Engineer: The target is glutathione-dependent peroxiredoxin: MTIAKGDSLPSTTFTKMTQNGPEPVGSDEYFAGRTVAIFSVPGAFTPTCSAKHLPGFVEKADALKAKGVDEIACTAVNDVFVMGAWGKSAGADDKVTMLADGNGDFAKAVGLTMDGSKFGLGTRGQRFSMIVKDGVVAELNVEEPGDYKVSSADHMLGQL

The starting minibinder is: SAVEEDLRMLRLIRRDDMEDYDAAIDDLERRIREAGGNSGELREALRIVRAAKAAFMQRMRRAQRRLERQ

Predicted starting complex, target first:
Amino acid sequence: MTIAKGDSLPSTTFTKMTQNGPEPVGSDEYFAGRTVAIFSVPGAFTPTCSAKHLPGFVEKADALKAKGVDEIACTAVNDVFVMGAWGKSAGADDKVTMLADGNGDFAKAVGLTMDGSKFGLGTRGQRFSMIVKDGVVAELNVEEPGDYKVSSADHMLGQL
Amino acid sequence: SAVEEDLRMLRLIRRDDMEDYDAAIDDLERRIREAGGNSGELREALRIVRAAKAAFMQRMRRAQRRLERQ
């Protein structure tokens, strides 16, 4: 089933890179009591993701927080080492939290996957963004394949 | 043919993502040169990106061989 506006997020576990190495991040705890801007990309180190999507949220992080966003997160079906390095290369620092969905559990649980297995890419997450308030989806913006329109930080700013 | 189209798509994906890995490597190398003495986290990121690029290349070679056998 595909998640919709008004739904509670499913309970999954992400992984985050820290100074002490990989650490789990439970979705229930991460989203509890917060307004979170989370966006999903099909894969780290791919053109639109690296050139536009992640940099856009890094650039607009302060504007999003000024409008009531407590946390900004990027997720992708990539391992925590790749996600951490990608965040470092993009200057994510303390502006965007890089949450690895390495087994695709979150993408599958929200029903927003795409199949890249023919090309050796495995199951990937679709491109989307959400505003999540206390674990409940307040806005959901899902791209059509190949598009970069509604999931941008600029679009999200207009929804706040 | 379907196989020929899939191989064409694989080559495009490989090319585009390879360019992105290479750009990230170049960027990290530049930032390390600019940082002077406090570049440990940048060097770790560089090592990880290089390993990810190598793993990506290996996956692309395997996918290509699978498609060619069809």

All structures and binding effects here are computed predictions, not measurements.

What does Asp17→Glu + Arg31→Gln do to the binder's affinity?

Analyst: Predicted affinity increases. In the binder's first helix, Asp17 rests against target Thr46. The longer Glu also reaches target Phe45 and forms a salt bridge with Arg124. Gln31 keeps the hydrogen bonds that Arg made to the target backbone at Lys88 and Ser89, and binder Met60 gains contact with target Leu121. The salt bridge is a plausible contributor, but the replacements come together, so neither can take the credit. This variant becomes the reference.

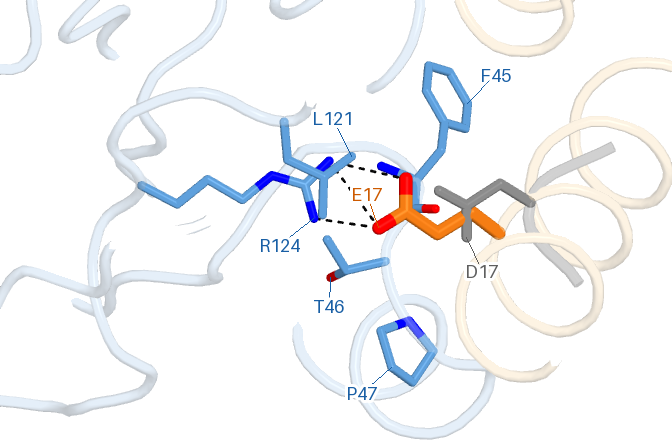
Asp17→Glu near target Phe45, Thr46 and Arg124, with the old side chain gray, the new one orange and target residues blue. Dashes in these pictures mark polar contacts in a single prediction; only those that persist from model to model count as bonds in the text.

Engineer: Say we put Ala45→Asn into the binder. Gain, loss, or no real change?

Analyst: A predicted loss. Ala45, in the second helix, sits against target Ala85 and Lys88. Asn touches both too, but binder Glu41 loses its salt bridge to Lys88, and Leu28 and Gln31 lose their contacts with target Ser89. The larger, polar side chain probably disturbs a close fit, so Ala stays.

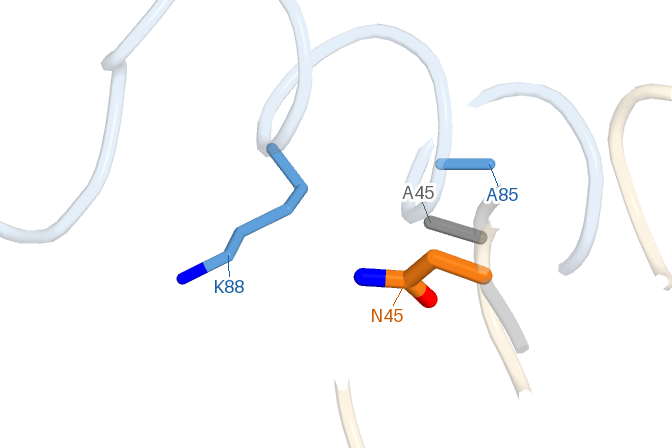
Ala45→Asn beside target Ala85 and Lys88.

Engineer: Is the Leu67→Val variant a poorer binder than the reference?

Analyst: Yes, it is predicted to be far poorer. Leu67, near the end of the second helix, only grazes target Lys118, and Val makes no stable contact. Farther away, binder Leu42 replaces Ala45 against target Lys88, and Gln31 loses its bond to Ser89. So slight an original contact doesn't explain so large a drop.

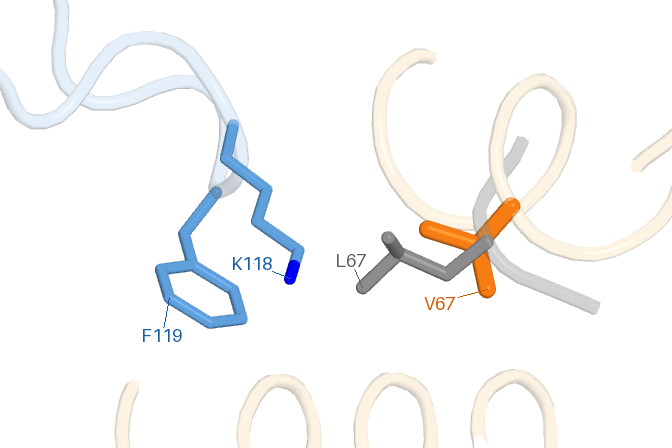
Leu67→Val near target Lys118 and Phe119.

Engineer: How would you rate Phe56→Pro?

Analyst: Most likely very harmful, as the prediction finds no reliable bound arrangement. Binder Phe56 hardly touches target Leu121, but it lies within the second helix. Proline lacks the backbone NH that a helix needs for hydrogen bonding, so the damage may be to the binder's own shape.

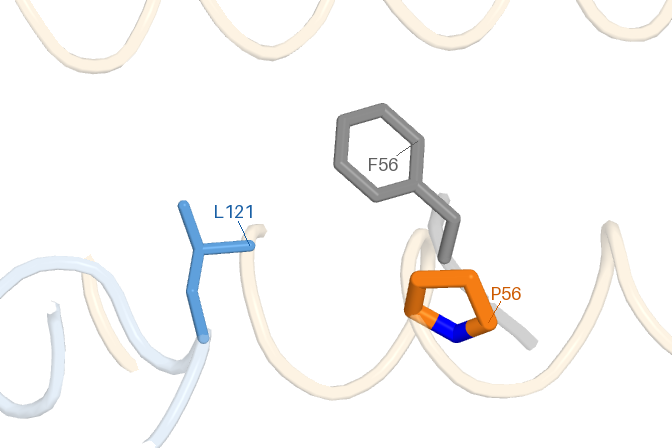
Phe56→Pro near target Leu121.

Engineer: With Glu17→Gln, would binding suffer?

Analyst: Yes, predicted binding suffers. Gln is about the size of Glu but neutral. It keeps contact with target Phe45 while losing Thr46 and the Arg124 salt bridge. Binder Arg59 now lies near that arginine, positive against positive, and Met60 leaves target Leu121. This suggests that the negative charge matters here.

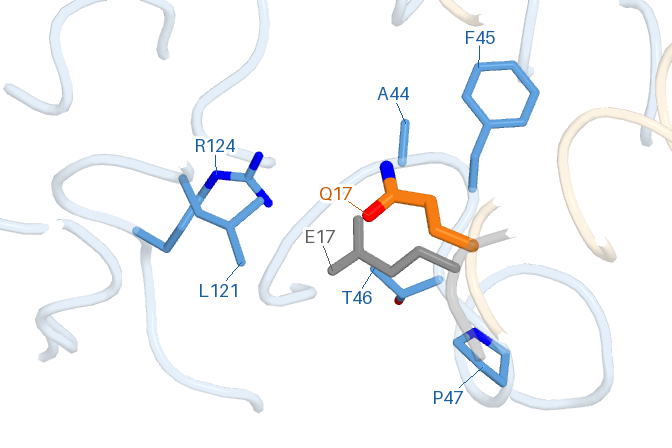
Glu17→Gln near target Phe45, Thr46 and Arg124.

Engineer: Would the Ile13→Trp variant lose grip on the target?

Analyst: Yes, its modelled grip loosens. Ile13, in the first helix, nestles against Phe119 and Leu121 on a target loop. Trp keeps Leu121 and reaches target Met114, but gives up Phe119. The compact side chain seems to fit this hydrophobic patch better than the broad ring.

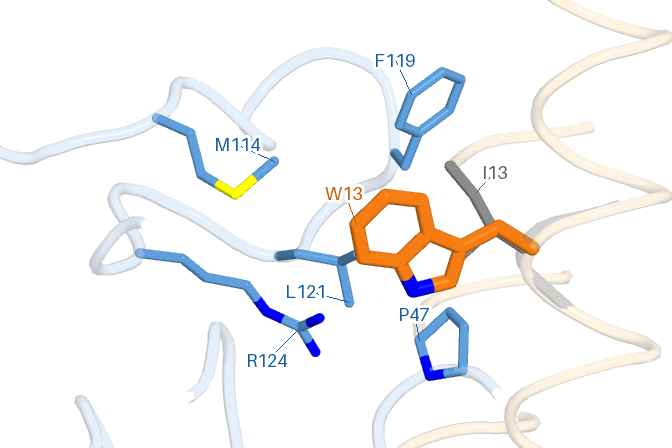
Ile13→Trp among target Met114, Phe119 and Leu121.

Engineer: How does Met60→Asp affect affinity?

Analyst: Computed affinity decreases sharply. Met60, in the second helix, lies against target Leu121, whereas Asp has no lasting contact. Binder Glu17 also loses its salt bridge to target Arg124, and binder Arg59 comes close to that like charge. A short, charged side chain is probably a poor partner for the greasy leucine.

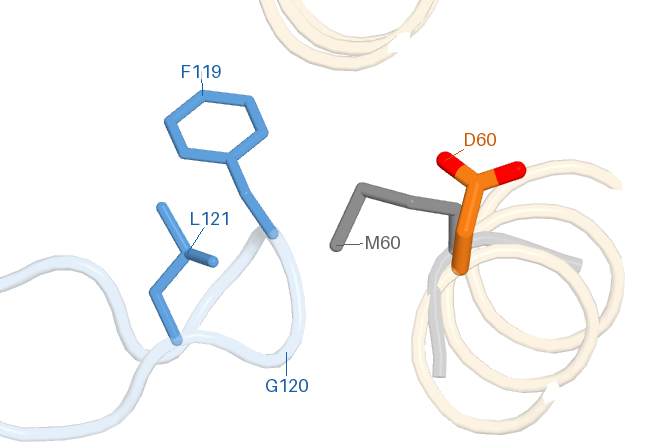
Met60→Asp near target Phe119, Gly120 and Leu121.

Engineer: Suppose the binder carries Ala24→Gly. Gain, loss, or no real change?

Analyst: A predicted gain. Ala24, in the first helix, presses on target Phe45, while Gly only brushes Phe45 and Ser89. Contacts appear elsewhere: binder Asp20 packs with target Ser50, Leu28 with Lys88, and Met60 with Gly120. Glycine usually destabilizes a helix, but removing the methyl group may let this one settle better against the target. This is the new reference.

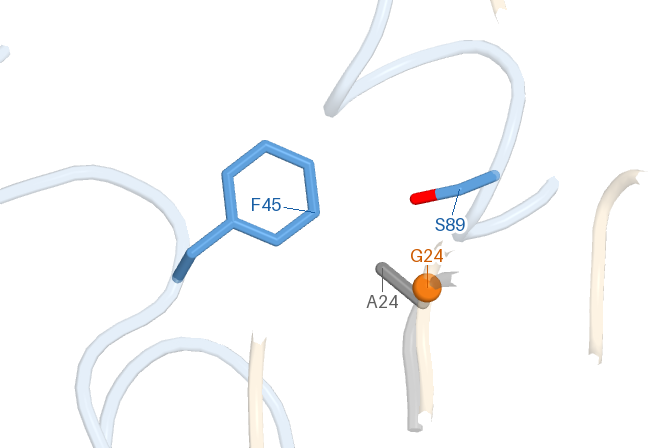
Ala24→Gly near target Phe45 and Ser89.

Engineer: Does the Ile48→Trp variant bind more poorly than that reference?

Analyst: Yes, much more poorly in the prediction. Ile48, in the second helix, meets Phe81 and Ala85 on a target helix. Trp retains only Phe81, and binder Arg59 again approaches target Arg124. The ring is probably too bulky to sit where Ile does.

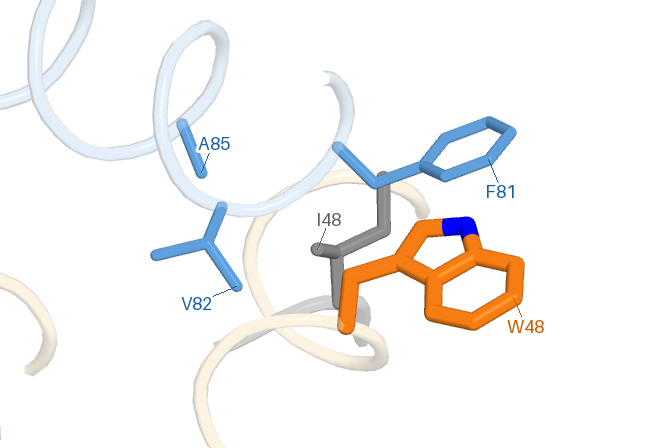
Ile48→Trp beside target Phe81, Val82 and Ala85.

Engineer: What is your rating of Gly40→Pro?

Analyst: Most likely neutral for predicted binding. Neither residue makes a steady contact with the target, though binder Asp27 now leans on target Ser89. Position 40 is near the start of the second helix, where proline is often tolerated. The reference keeps Gly.

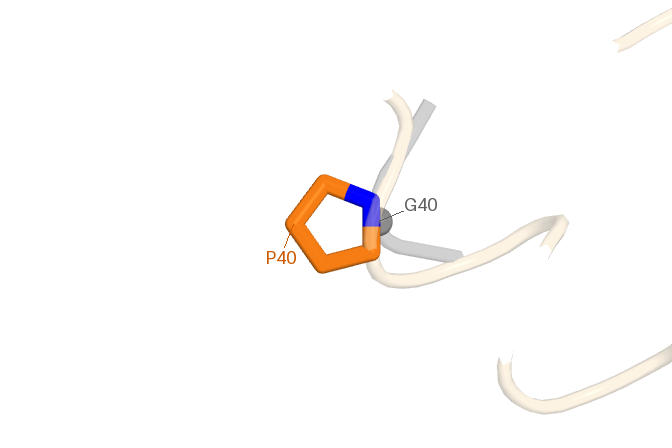
Gly40→Pro, with no target residue close enough to be drawn.

Engineer: Would binding suffer from Leu67→Asn?

Analyst: Yes, it is expected to suffer badly. Leu's light touch on target Lys118 gives way to a complex that cannot be modelled with confidence. Both smaller Val and polar Asn fare poorly, so this position may need hydrophobic bulk, though the contacts don't show why.

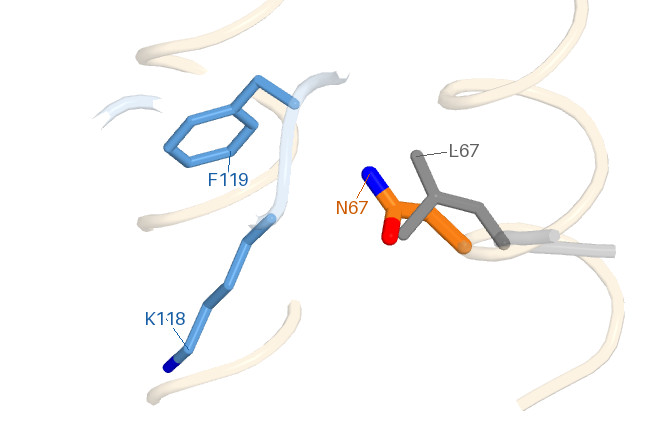
Leu67→Asn near target Lys118 and Phe119.

Engineer: Does Arg59→Lys loosen the binder's grip?

Analyst: No, the predicted grip stays about the same. Both side chains are long and positive, and both just skim target Gly120 from the second helix. Binder Met60 loses its contact with Gly120 at no evident cost. Arg stays.

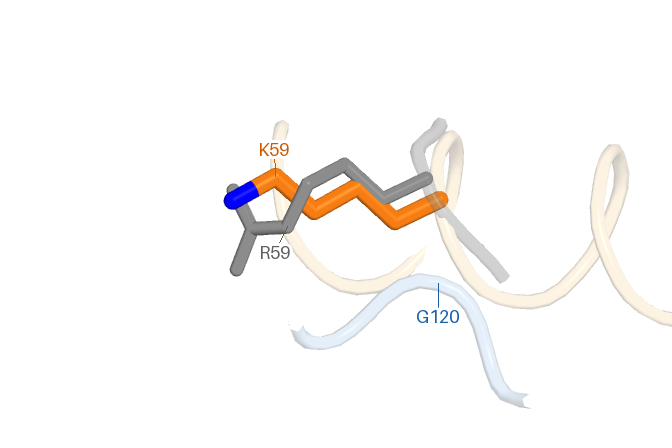
Arg59→Lys near target Gly120.

Engineer: What effect does Asp27→Phe have on affinity?

Analyst: Predicted affinity decreases. Asp27, in the first helix, scarcely reaches target Ser89. Phe packs against it, and binder Val49 gains target Ala85, but Gln31 loses its hydrogen bond to the Lys88 backbone and Met60 loses Gly120. A large ring against a small polar residue may shift the binder without offering much in return.

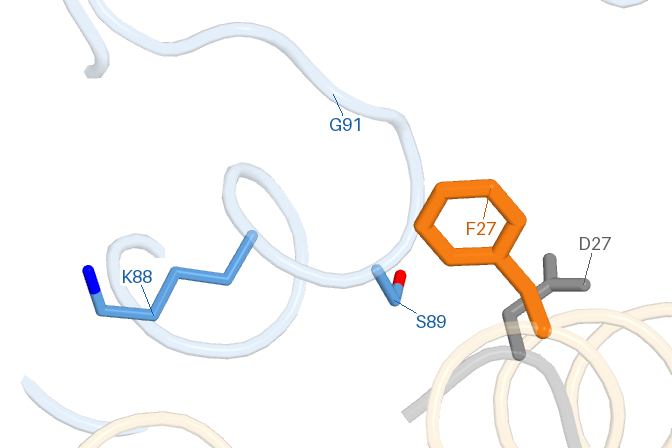
Asp27→Phe near target Lys88, Ser89 and Gly91.

Engineer: Say we introduce Glu17→Arg. Does binding gain, lose or hold?

Analyst: A large predicted loss, with no dependable binding pose. In the reference, Glu17 touches target Thr46 and pairs with Arg124. Arg would presumably turn that attraction into repulsion, which fits the trend: removing the negative charge hurts, and reversing it hurts more.

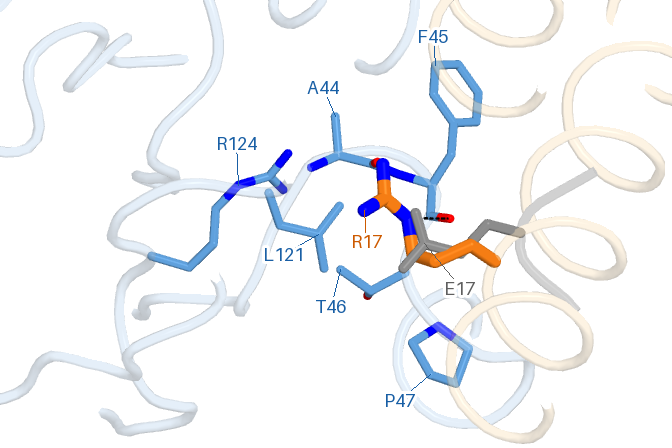
Glu17→Arg near target Phe45, Thr46 and Arg124.

Engineer: Is the Asp20→Ser variant a poorer binder than the reference?

Analyst: No, it is predicted to be a better one. Asp20, in the first helix, lies against target Phe45, Thr46, Pro47 and Ser50, and Ser keeps only Phe45 and Thr46. The contacts alone don't explain the gain. Burying a carboxylate without a positive partner is costly, and a small neutral side chain may avoid that cost. This variant becomes the reference.

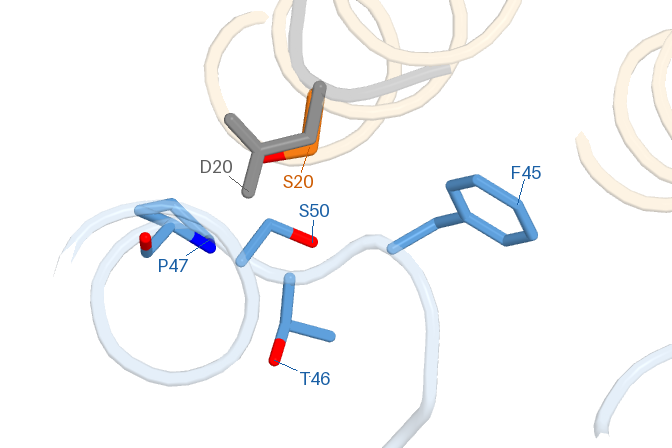
Asp20→Ser beside target Phe45, Thr46, Pro47 and Ser50.

Engineer: How do you rate Asp27→Asn?

Analyst: Most likely neutral, going by the prediction. Asn grazes target Ser89 just as Asp does. The charge appears unimportant, so the trouble with Phe more probably comes from its bulk or nonpolar character. Asp stays.

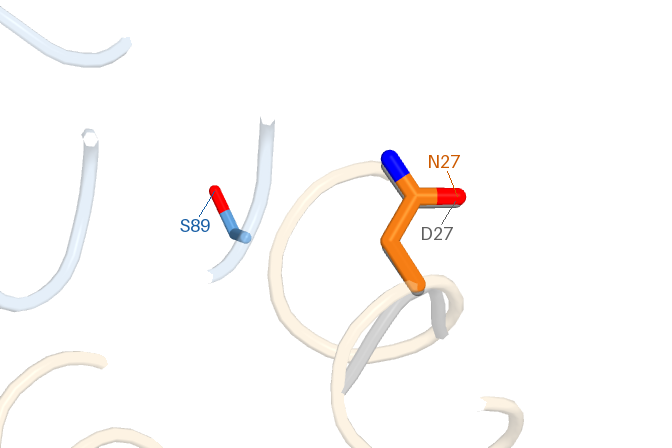
Asp27→Asn near target Ser89.

Engineer: If we make Leu67→Ile, does binding suffer?

Analyst: No, predicted binding holds steady. Where Leu skims target Lys118, Ile packs against Phe119, and binder Arg66 gains a hydrogen bond to the target's Ser117 backbone. Ile branches next to the backbone as Val does, but matches Leu in size, which supports a need for hydrophobic bulk. The reference keeps Leu.

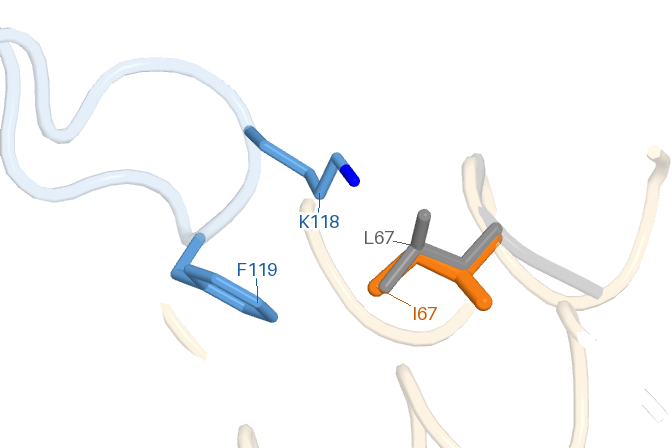
Leu67→Ile near target Lys118 and Phe119.

Engineer: Which design comes out best overall?

Analyst: The one carrying Asp17→Glu + Asp20→Ser + Ala24→Gly + Arg31→Gln. It is predicted to bind far better than the starting design, with a confidently modelled interface.

Its sequence is: SAVEEDLRMLRLIRRDEMESYDAGIDDLERQIREAGGNSGELREALRIVRAAKAAFMQRMRRAQRRLERQ

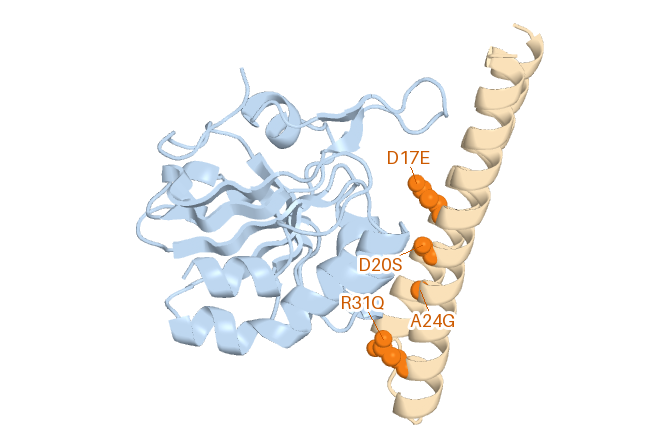
The final complex, with the target pale blue, the binder pale orange and the side chains that differ from the start as orange spheres.

Engineer: What does this target want from a binder?

Analyst: The predictions favor hydrophobic side chains of moderate size on two patches. Binder Met9, Leu10, Ile13, Met60 and Ala63 cover the target loop from Phe119 to Leu121, while binder Ala45 and Ile48 meet the target helix bearing Phe81 and Ala85. Binder Tyr21 and Val49 lie against target Phe45, and nearby, small neutral residues are favored: Ser at binder position 20 and Gly at 24.

Among the polar contacts, the best supported is binder Glu17's negative charge opposite target Arg124. Binder Asp6 and Glu41 pair with target Lys118 and Lys88, and Gln31 bonds to the backbone of Lys88 and Ser89, though none of these three is varied alone. Binder position 67 favors Leu or Ile despite its slight contact, whereas 27 accepts Asp or Asn, 40 Gly or Pro, and 59 Arg or Lys.

In the binder, the predictions argue against large aromatic rings at 13, 27 and 48, a neutral or positive residue at 17, Asn at 45, Asp at 60, Val or Asn at 67, and proline within the helix at 56.